User: The target is a DUF2225 domain-containing protein from Peribacillus, possibly one domain of it.

Target sequence: MEIIMEKVSSQSIPHHFSKERSIKDAINTYMLASYCGALKKEKHIILAGICLRIAWLYRINQTKEQEERFLKFALKEYEASYSTGDFSGTQVSETKILYLAGDISRRIGNEKAAIKYFSLVFERQKNAREASIIQMARDRFQELKQKHETSHPMLLH

Starting nanobody, numbered sequentially like the target: QVQLVESGGGLVQPRGSLRLSCAASGFTIKGYLMSWYRQAPGKEREMVSTIYDGVDYTNYSDSVKGRFTISRDNAKNTVYLHMNSLKPEDTAVYYCNAILRRGDPWGQGTQVTVSS

Computed backbone of the complex, before any changes:
């Protein structure tokens, strides 16, 4: 996760290689990490982070089908992490998992799931240390609302 | 100014019914996520039900599923909670909440007491 991403950014991208080649090398590195992690039954929170990073790399490499595939894998792993609690003792809070599940659901077009997860984030709004996560959820929720409003044909007059 | 005002609470016998209302002013509830919460004495505030009309979304806590129904009337700018098959465990102050772009206003609450 953080250590893997640091290695990818510092060791796998020599100055003389193309950006596209470096992105492909990073994807292959993270794909290997996800495969090895699955074989040794790594924690769901770890596998979720790897899948999300792969999805991000596919996004910047403009491979939308693969991005969506790995967003769906990441969502499943975040949901499993939430239900098992295996994020305990990591840098990832319960509220952040719920936010990420909501944001991933929004990005793959599952609006009902996105609203469910964002409402769970809002239930935790009394935690001042997480005010920025809660505001990010509010912003993403407003984007769903705006997309819904702008598709109404009567507004074209 | 934004305001939420709950009403319809009271004393009711077990297995009885009540309808709570949350009247909003200062904003239009259409397109906003609206929720009912409750707080029993000595307990933390808990979600009861949530409604959002953008995708016809409703949600209920496990403790109230099948007994409570949330609905909204955008013309009256009001959210309702229809409570059936009431139990003493439902005794609480019930609060209405909205998720706005800035701020999450709460009502003052309405007391529901289910006698044993």
């Amino acid at each position: 996760m953080e250590i893997i991403m640091e290695k990818v950014s510092s060791q796998s991208i020599p100055h003389h290689f193309s950006k596209e080649r470096s992105i492909k090398d990073a994807i292959n590195t993270y794909m290997l990490a996800s495969y090895c992690g699955a074989l040794k039954k790594e924690k769901h929170i770890i596998l979720a982070g790897i899948c999300l990073r792969i999805a991000w790399l596919y996004r910047i490499n403009q491979t939308k089908e693969q991005e969506e595939r790995f967003l769906k894998f990441a969502l499943k792993e975040y949901e499993a992490s939430y239900s098992t609690g295996d994020f305990s003792g990591t840098q990832v809070s319960e509220t952040k998992i719920l936010y990420l599940a909501g944001d991933i659901s929004r990005r793959i077009g599952n609006e009902k799931a996105a609203i469910k997860y964002f409402s769970l984030v809002f239930e935790r709004q009394k935690n001042a240390r997480e005010a920025s996560i809660i505001q990010m959820a509010r912003d993403r929720f407003q984007e769903l609302k705006q997309k819904h409003e702008t598709s109404h044909p009567m507004l074209l007059h | 100014q934004v305001q939420l005002v709950e009403s319809g609470g009271g004393l009711v016998q077990p297995r009885g019914s009540l309808r709570l209302s949350c009247a909003a002013s200062g904003f239009t509830i259409k397109g906003y996520l609206m929720s009912w919460y409750r707080q029993a004495p000595g307990k933390e505030r808990e979600m009861v039900s949530t409604i959002y009309d953008g995708v016809d979304y409703t949600n209920y806590s496990d403790s109230v599923k099948g007994r409570f129904t949330i609905s909204r009337d955008n013309a009256k700018n009001t959210v309702y909670l229809h409570m059936n098959s009431l139990k003493p465990e439902d005794t609480a102050v019930y609060y209405c909440n909205a998720i706005l772009r800035r701020g999450d206003p709460w009502g003052q609450g309405t007391q529901v007491t289910v006698s044993s």

Model: Every structure and outcome here is a computed prediction, with no laboratory measurement behind it.

User: Which is predicted to bind more strongly, R101K+D104S or the starting design?

Model: The variant appears stronger in the model. In the binder's CDR3, Lys101 rests against target Gln142 as arginine did. Ser104 replaces aspartate's salt bridge to target Arg138 and packing against Gln125 with hydrogen bonds to both. A small hydroxyl may suit this polar spot, though either substitution could be responsible. This becomes the incumbent, the best design so far.

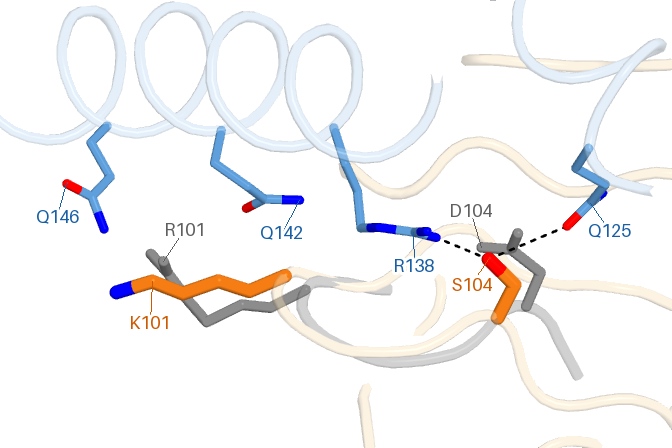
R101K+D104S beside target Gln125, Arg138 and Gln142, with old side chains gray, new ones orange and target residues blue. Dashes in these pictures mark polar contacts in a single prediction; only those that persist from model to model count as bonds in the text.

User: Does Y57W gain or lose predicted affinity against the incumbent?

Model: It gains predicted affinity. In CDR2, tyrosine lies against target Ile115 and Lys116, and tryptophan additionally reaches Ser119. The broader ring probably covers more of this helix. Trp57 is carried forward.

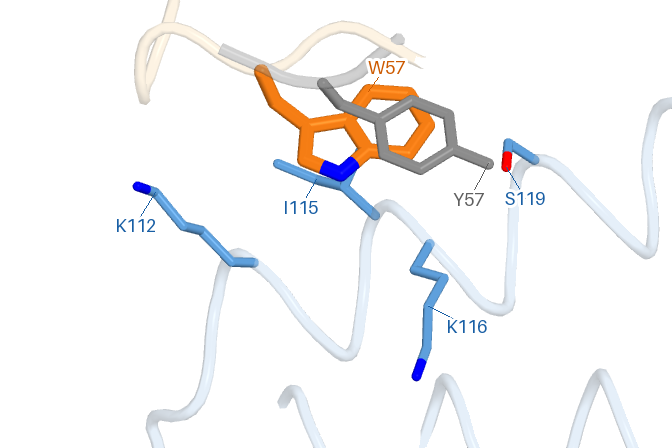
Y57W with target Lys112, Ile115, Lys116 and Ser119.

User: Does K30S lose predicted affinity?

Model: No, predicted affinity is preserved. Lysine and serine alike only graze target Lys145 from CDR1. A salt bridge appears elsewhere, between binder Glu44 and target Lys126, without evident benefit. The incumbent stays.

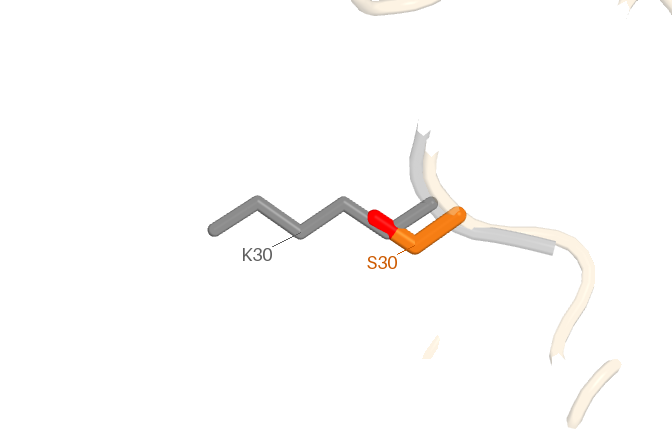
K30S, with no target residue near enough to draw.

User: Is modelled binding preserved with S104L?

Model: No, it is sharply reduced in the model, which finds no reliable pose. Leucine cannot make serine's hydrogen bonds to target Gln125 and Arg138, and its branched, greasy bulk may fit poorly beside those polar groups. Ser104 stays.

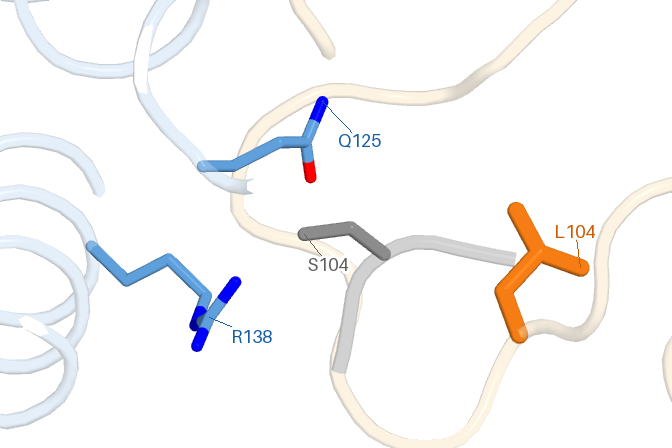
S104L laid onto the incumbent's pose, with target Gln125 and Arg138.

User: What would you anticipate from I99Y+K101S?

Model: A steep decline in predicted binding, with no dependable placement. In the incumbent's CDR3, Ile99 nestles against target Phe122 and Arg138, while Lys101 touches Gln142 and hydrogen-bonds through its backbone to Gln135. Tyrosine may crowd the isoleucine's site, but the two effects cannot be separated. Neither is kept.

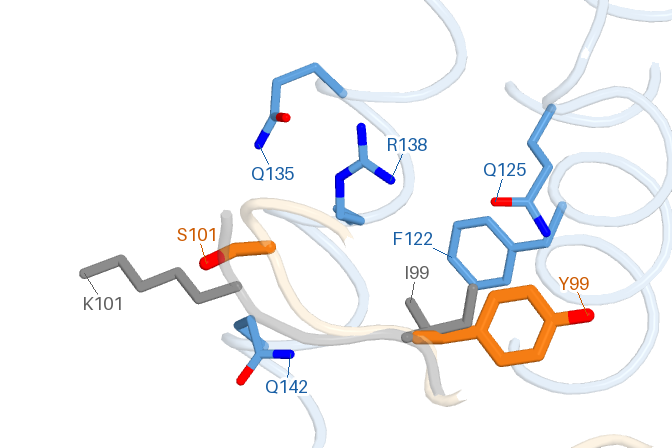
I99Y+K101S laid onto the incumbent's pose, with target Phe122, Gln135, Arg138 and Gln142.

User: Give a verdict on G31L: tighter, looser or the same?

Model: Tighter, by prediction. Glycine in CDR1 only brushes target Phe141 and Lys145, whereas leucine settles against Lys145, His148 and Glu149, plausibly using the histidine ring and the charged residues' hydrocarbon stems. Elsewhere, binder Tyr37 picks up target Glu123 and binder Trp57 reaches target Lys112, while binder Trp106 leaves target Gln125. Leu31 joins the incumbent.

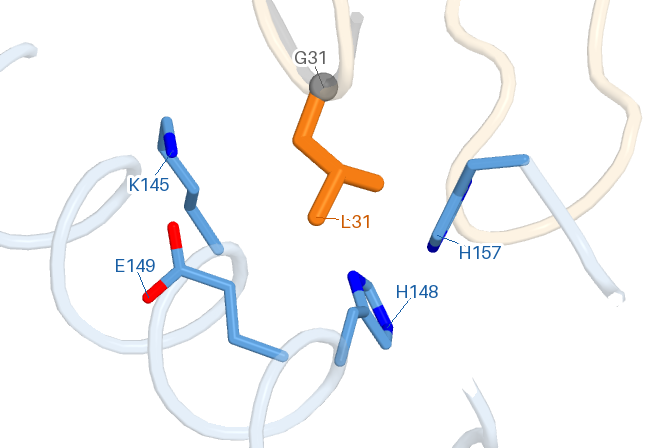
G31L with target Lys145, His148 and Glu149.

User: How does Y52I+S104G rank against the incumbent?

Model: The incumbent is predicted to bind far more strongly, and the variant has no trustworthy pose. Tyr52 in CDR2 packs against target Ile115, Phe141 and His148, also hydrogen-bonding to that histidine. Isoleucine lacks its ring and hydroxyl, and Gly104 lacks serine's hydroxyl. Either loss could matter, and both substitutions are dropped.

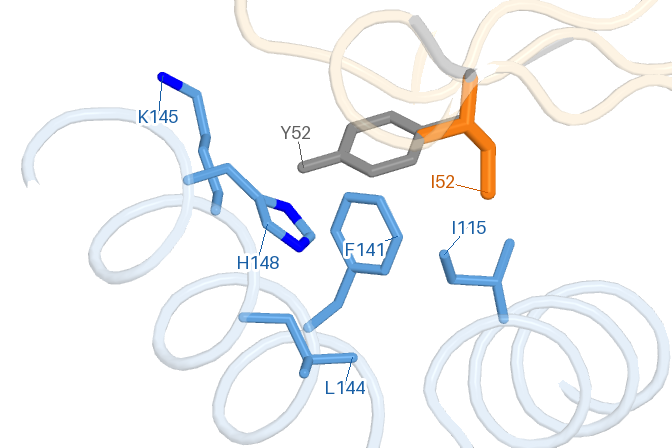
Y52I laid onto the incumbent's pose, with target Ile115, Phe141 and His148.

User: Would Y32W+Y52K gain or lose affinity?

Model: It loses much of its predicted affinity, leaving its placement uncertain. Tryptophan enlarges the CDR1 residue resting on target Lys145, while Lys52 would bring a charge beside nonpolar target Ile115 and Phe141. That charge is a plausible cause, though untested alone. The incumbent stands.

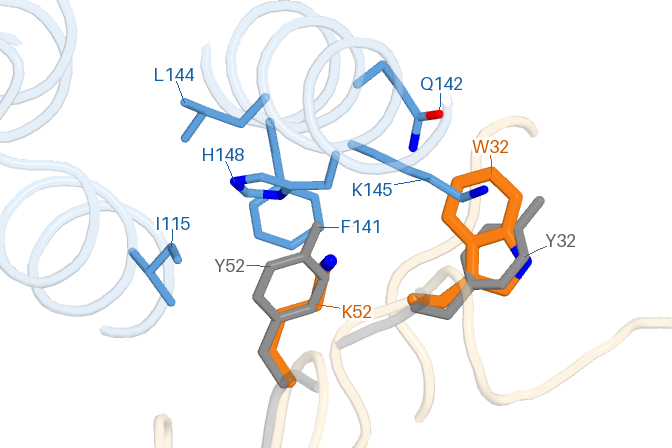
Y32W+Y52K laid onto the incumbent's pose, with target Ile115, Phe141, Lys145 and His148.

User: Does Y32S+S104P cost any predicted affinity?

Model: No, predicted affinity holds. Ser32 only skims target Lys145, and Pro104 makes no lasting target contact. Binder Leu31 swaps packing on Lys145 for a backbone hydrogen bond, Ile99 gains target Phe141, and Trp57 loses target Lys112. So Tyr32's ring and Ser104's hydrogen bonds seem dispensable here, which points to bulk as the trouble with Leu104. The incumbent is unchanged.

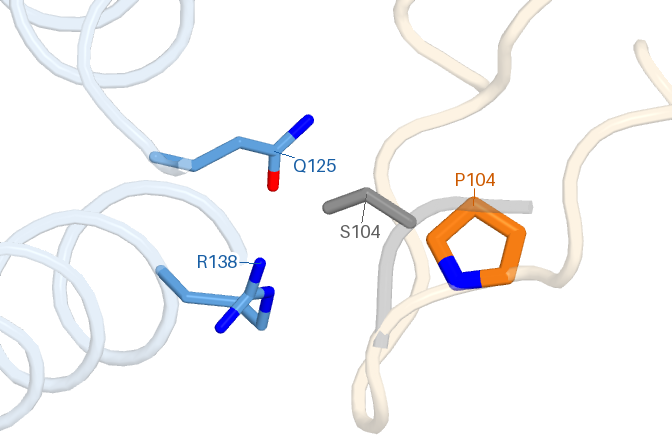
S104P with target Gln125 and Arg138.

User: Is modelled binding preserved with L31V+D56Q?

Model: No, it falls heavily in the model, with no convincing pose. Valine may be too short for leucine's contacts with target Lys145, His148 and Glu149, and Gln56 removes a negative CDR2 charge at the fringe of target Lys112. Yet earlier designs dock with Gly31, so lost reach alone hardly explains it. Neither is kept.

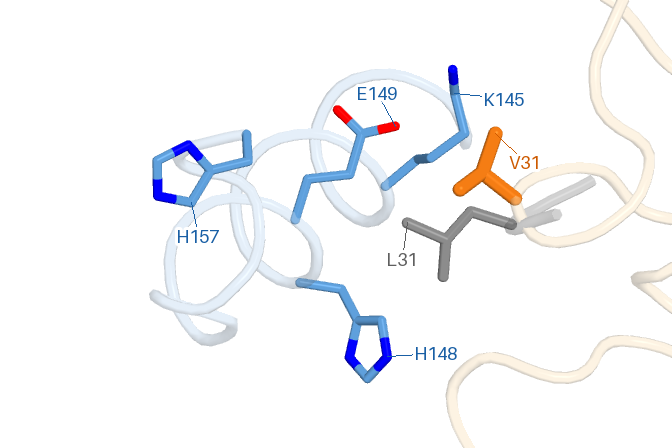
L31V with target Lys145, His148 and Glu149.

User: What outcome would you expect from W57Q?

Model: A large predicted decline, with no settled pose. Binder Trp57 spreads across target Lys112, Ile115, Lys116 and Ser119. Flexible, polar glutamine presumably cannot replace the flat surface that tryptophan, and to a lesser degree tyrosine, offers. Trp57 remains.

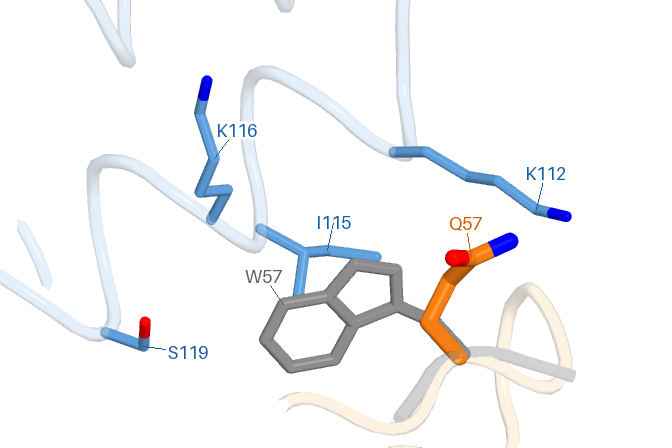
W57Q laid onto the incumbent's pose, with target Lys112, Ile115, Lys116 and Ser119.

User: What is the verdict on K101A+G103H?

Model: Tighter in the model. Ala101 keeps the backbone hydrogen bond to target Gln135 and the packing on Gln142, so neither needs a long side chain. His103, like glycine, only grazes target Arg138. These unchanged contacts do not explain the gain or single out either substitution. Both enter the incumbent.

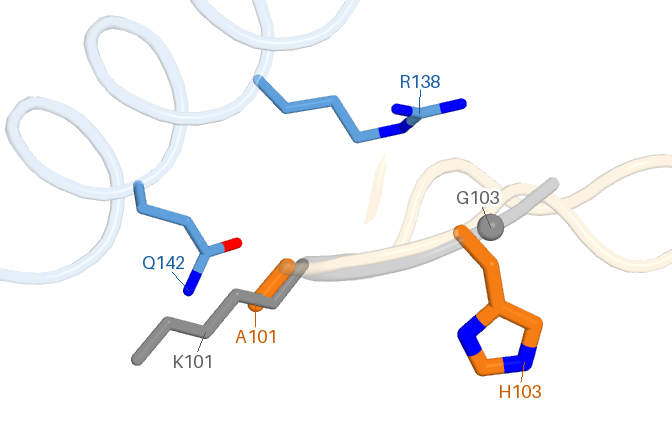
K101A+G103H with target Arg138 and Gln142.

User: Which ranks higher, L33G or the incumbent?

Model: The incumbent, by a wide predicted margin, as the variant cannot be placed with confidence. Leu33 in CDR1 sits against target Ser119, Phe122 and Phe141. Glycine likely leaves a hollow beside those aromatic rings and loosens the backbone. Leu33 stays.

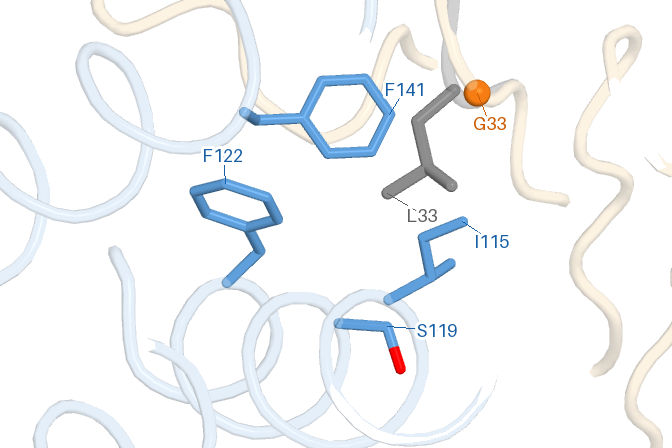
L33G laid onto the incumbent's pose, with target Ser119, Phe122 and Phe141.

User: Does Y52M gain or lose predicted affinity?

Model: It loses a great deal of predicted affinity and has no reliable pose. Methionine is hydrophobic, but supplies neither a rigid ring against target Ile115 and Phe141 nor a hydroxyl for His148. This lone substitution suggests that greasiness is not enough, without showing which feature matters more. Tyr52 stays.

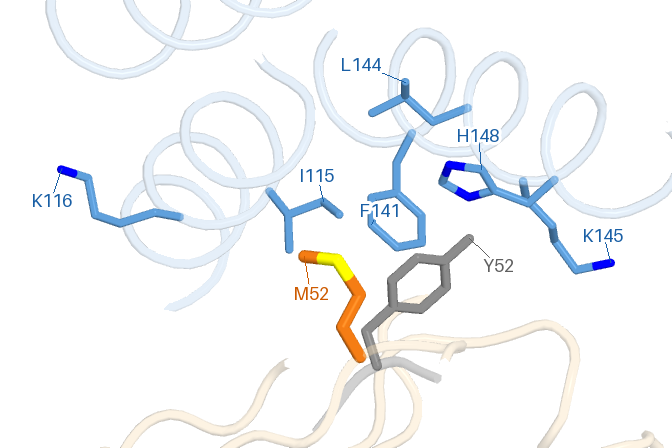
Y52M laid onto the incumbent's pose, with target Ile115, Phe141 and His148.

User: Does Y52L+N97I lose affinity in the model?

Model: Yes, the predicted loss is severe, and the pose is unresolved. Leucine again removes Tyr52's ring and hydroxyl, while isoleucine in CDR3 cannot make Asn97's hydrogen bond to target Gln125. Losing the tyrosine may suffice, so the asparagine's importance remains open. Both are discarded.

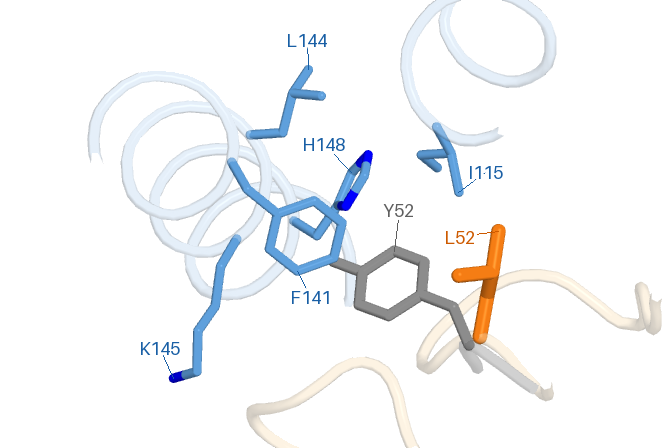
Y52L laid onto the incumbent's pose, with target Ile115, Phe141 and His148.

User: Is modelled binding preserved with L31G+A101R?

Model: No, predicted binding is reduced, though a pose remains. Arg101 keeps alanine's contacts with target Gln135 and Gln142, but Gly31 gives up the packing on Lys145, His148 and Glu149. Binder Tyr32 also loses target Lys145, and Tyr52 loses its packing and hydrogen bond with His148. This fits the earlier gain from Leu31 alone, although arginine may contribute. The incumbent holds.

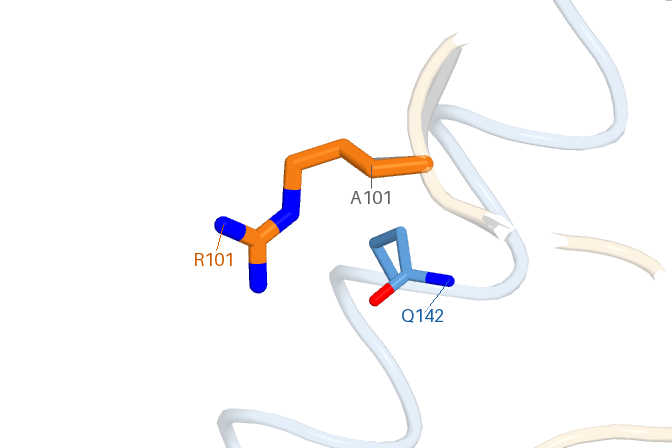
A101R with target Gln142.

User: What would you anticipate from L33I+R102N?

Model: A major predicted decline, without a credible pose. Isoleucine branches closer to the backbone than leucine and may fit poorly against target Ser119, Phe122 and Phe141. Arg102 in CDR3 only brushes target Gln135 and Arg138, but its replacement could affect the loop, so the cause is uncertain. Neither is adopted.

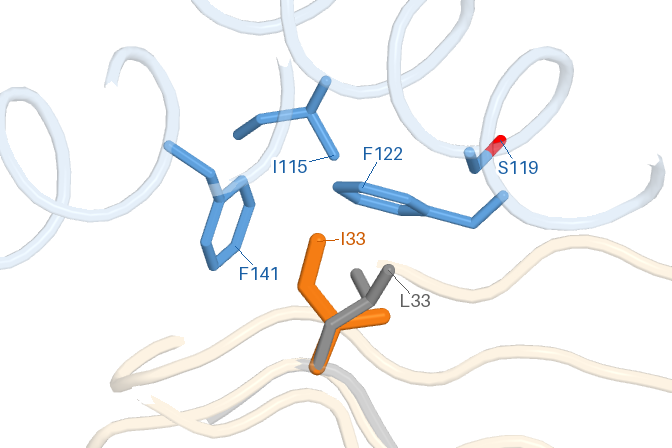
L33I laid onto the incumbent's pose, with target Ser119, Phe122 and Phe141.

User: Which design is best overall?

Model: The one carrying G31L+Y57W+R101A+G103H+D104S, which has a confidently modelled interface and is predicted to bind far better than the start.

Its sequence: QVQLVESGGGLVQPRGSLRLSCAASGFTIKLYLMSWYRQAPGKEREMVSTIYDGVDWTNYSDSVKGRFTISRDNAKNTVYLHMNSLKPEDTAVYYCNAILARHSPWGQGTQVTVSS

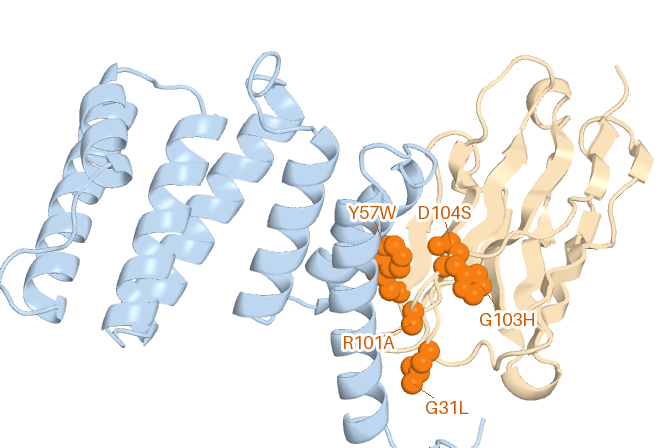
The final complex, with the target pale blue, the binder pale orange and side chains differing from the start as orange spheres.

User: What does this target want from a binder?

Model: The predictions favor well-fitted aromatic and aliphatic side chains over the helical surface around target Ile115, Phe122 and Phe141. On the binder, that means Tyr52 with its hydrogen bond to target His148, a broad Trp57 over Ile115 and the neighboring lysines, Leu33 against both phenylalanines, and Leu31 reaching Lys145, His148 and Glu149. Ile99 also covers target Phe122, and framework Tyr37 and Met47 rest on target Glu123, though none is tested alone.

At the polar edge formed by target Gln125, Gln135, Arg138 and Gln142, the predictions favor compact binder residues such as Ala101 and Ser104, alongside Asn97. Binder positions 30 and 32 appear to tolerate serine, the latter when paired with Pro104.

The predictions argue against glycine at binder position 33, glutamine at 57, leucine at 104, and replacing Tyr52 with a nonaromatic side chain.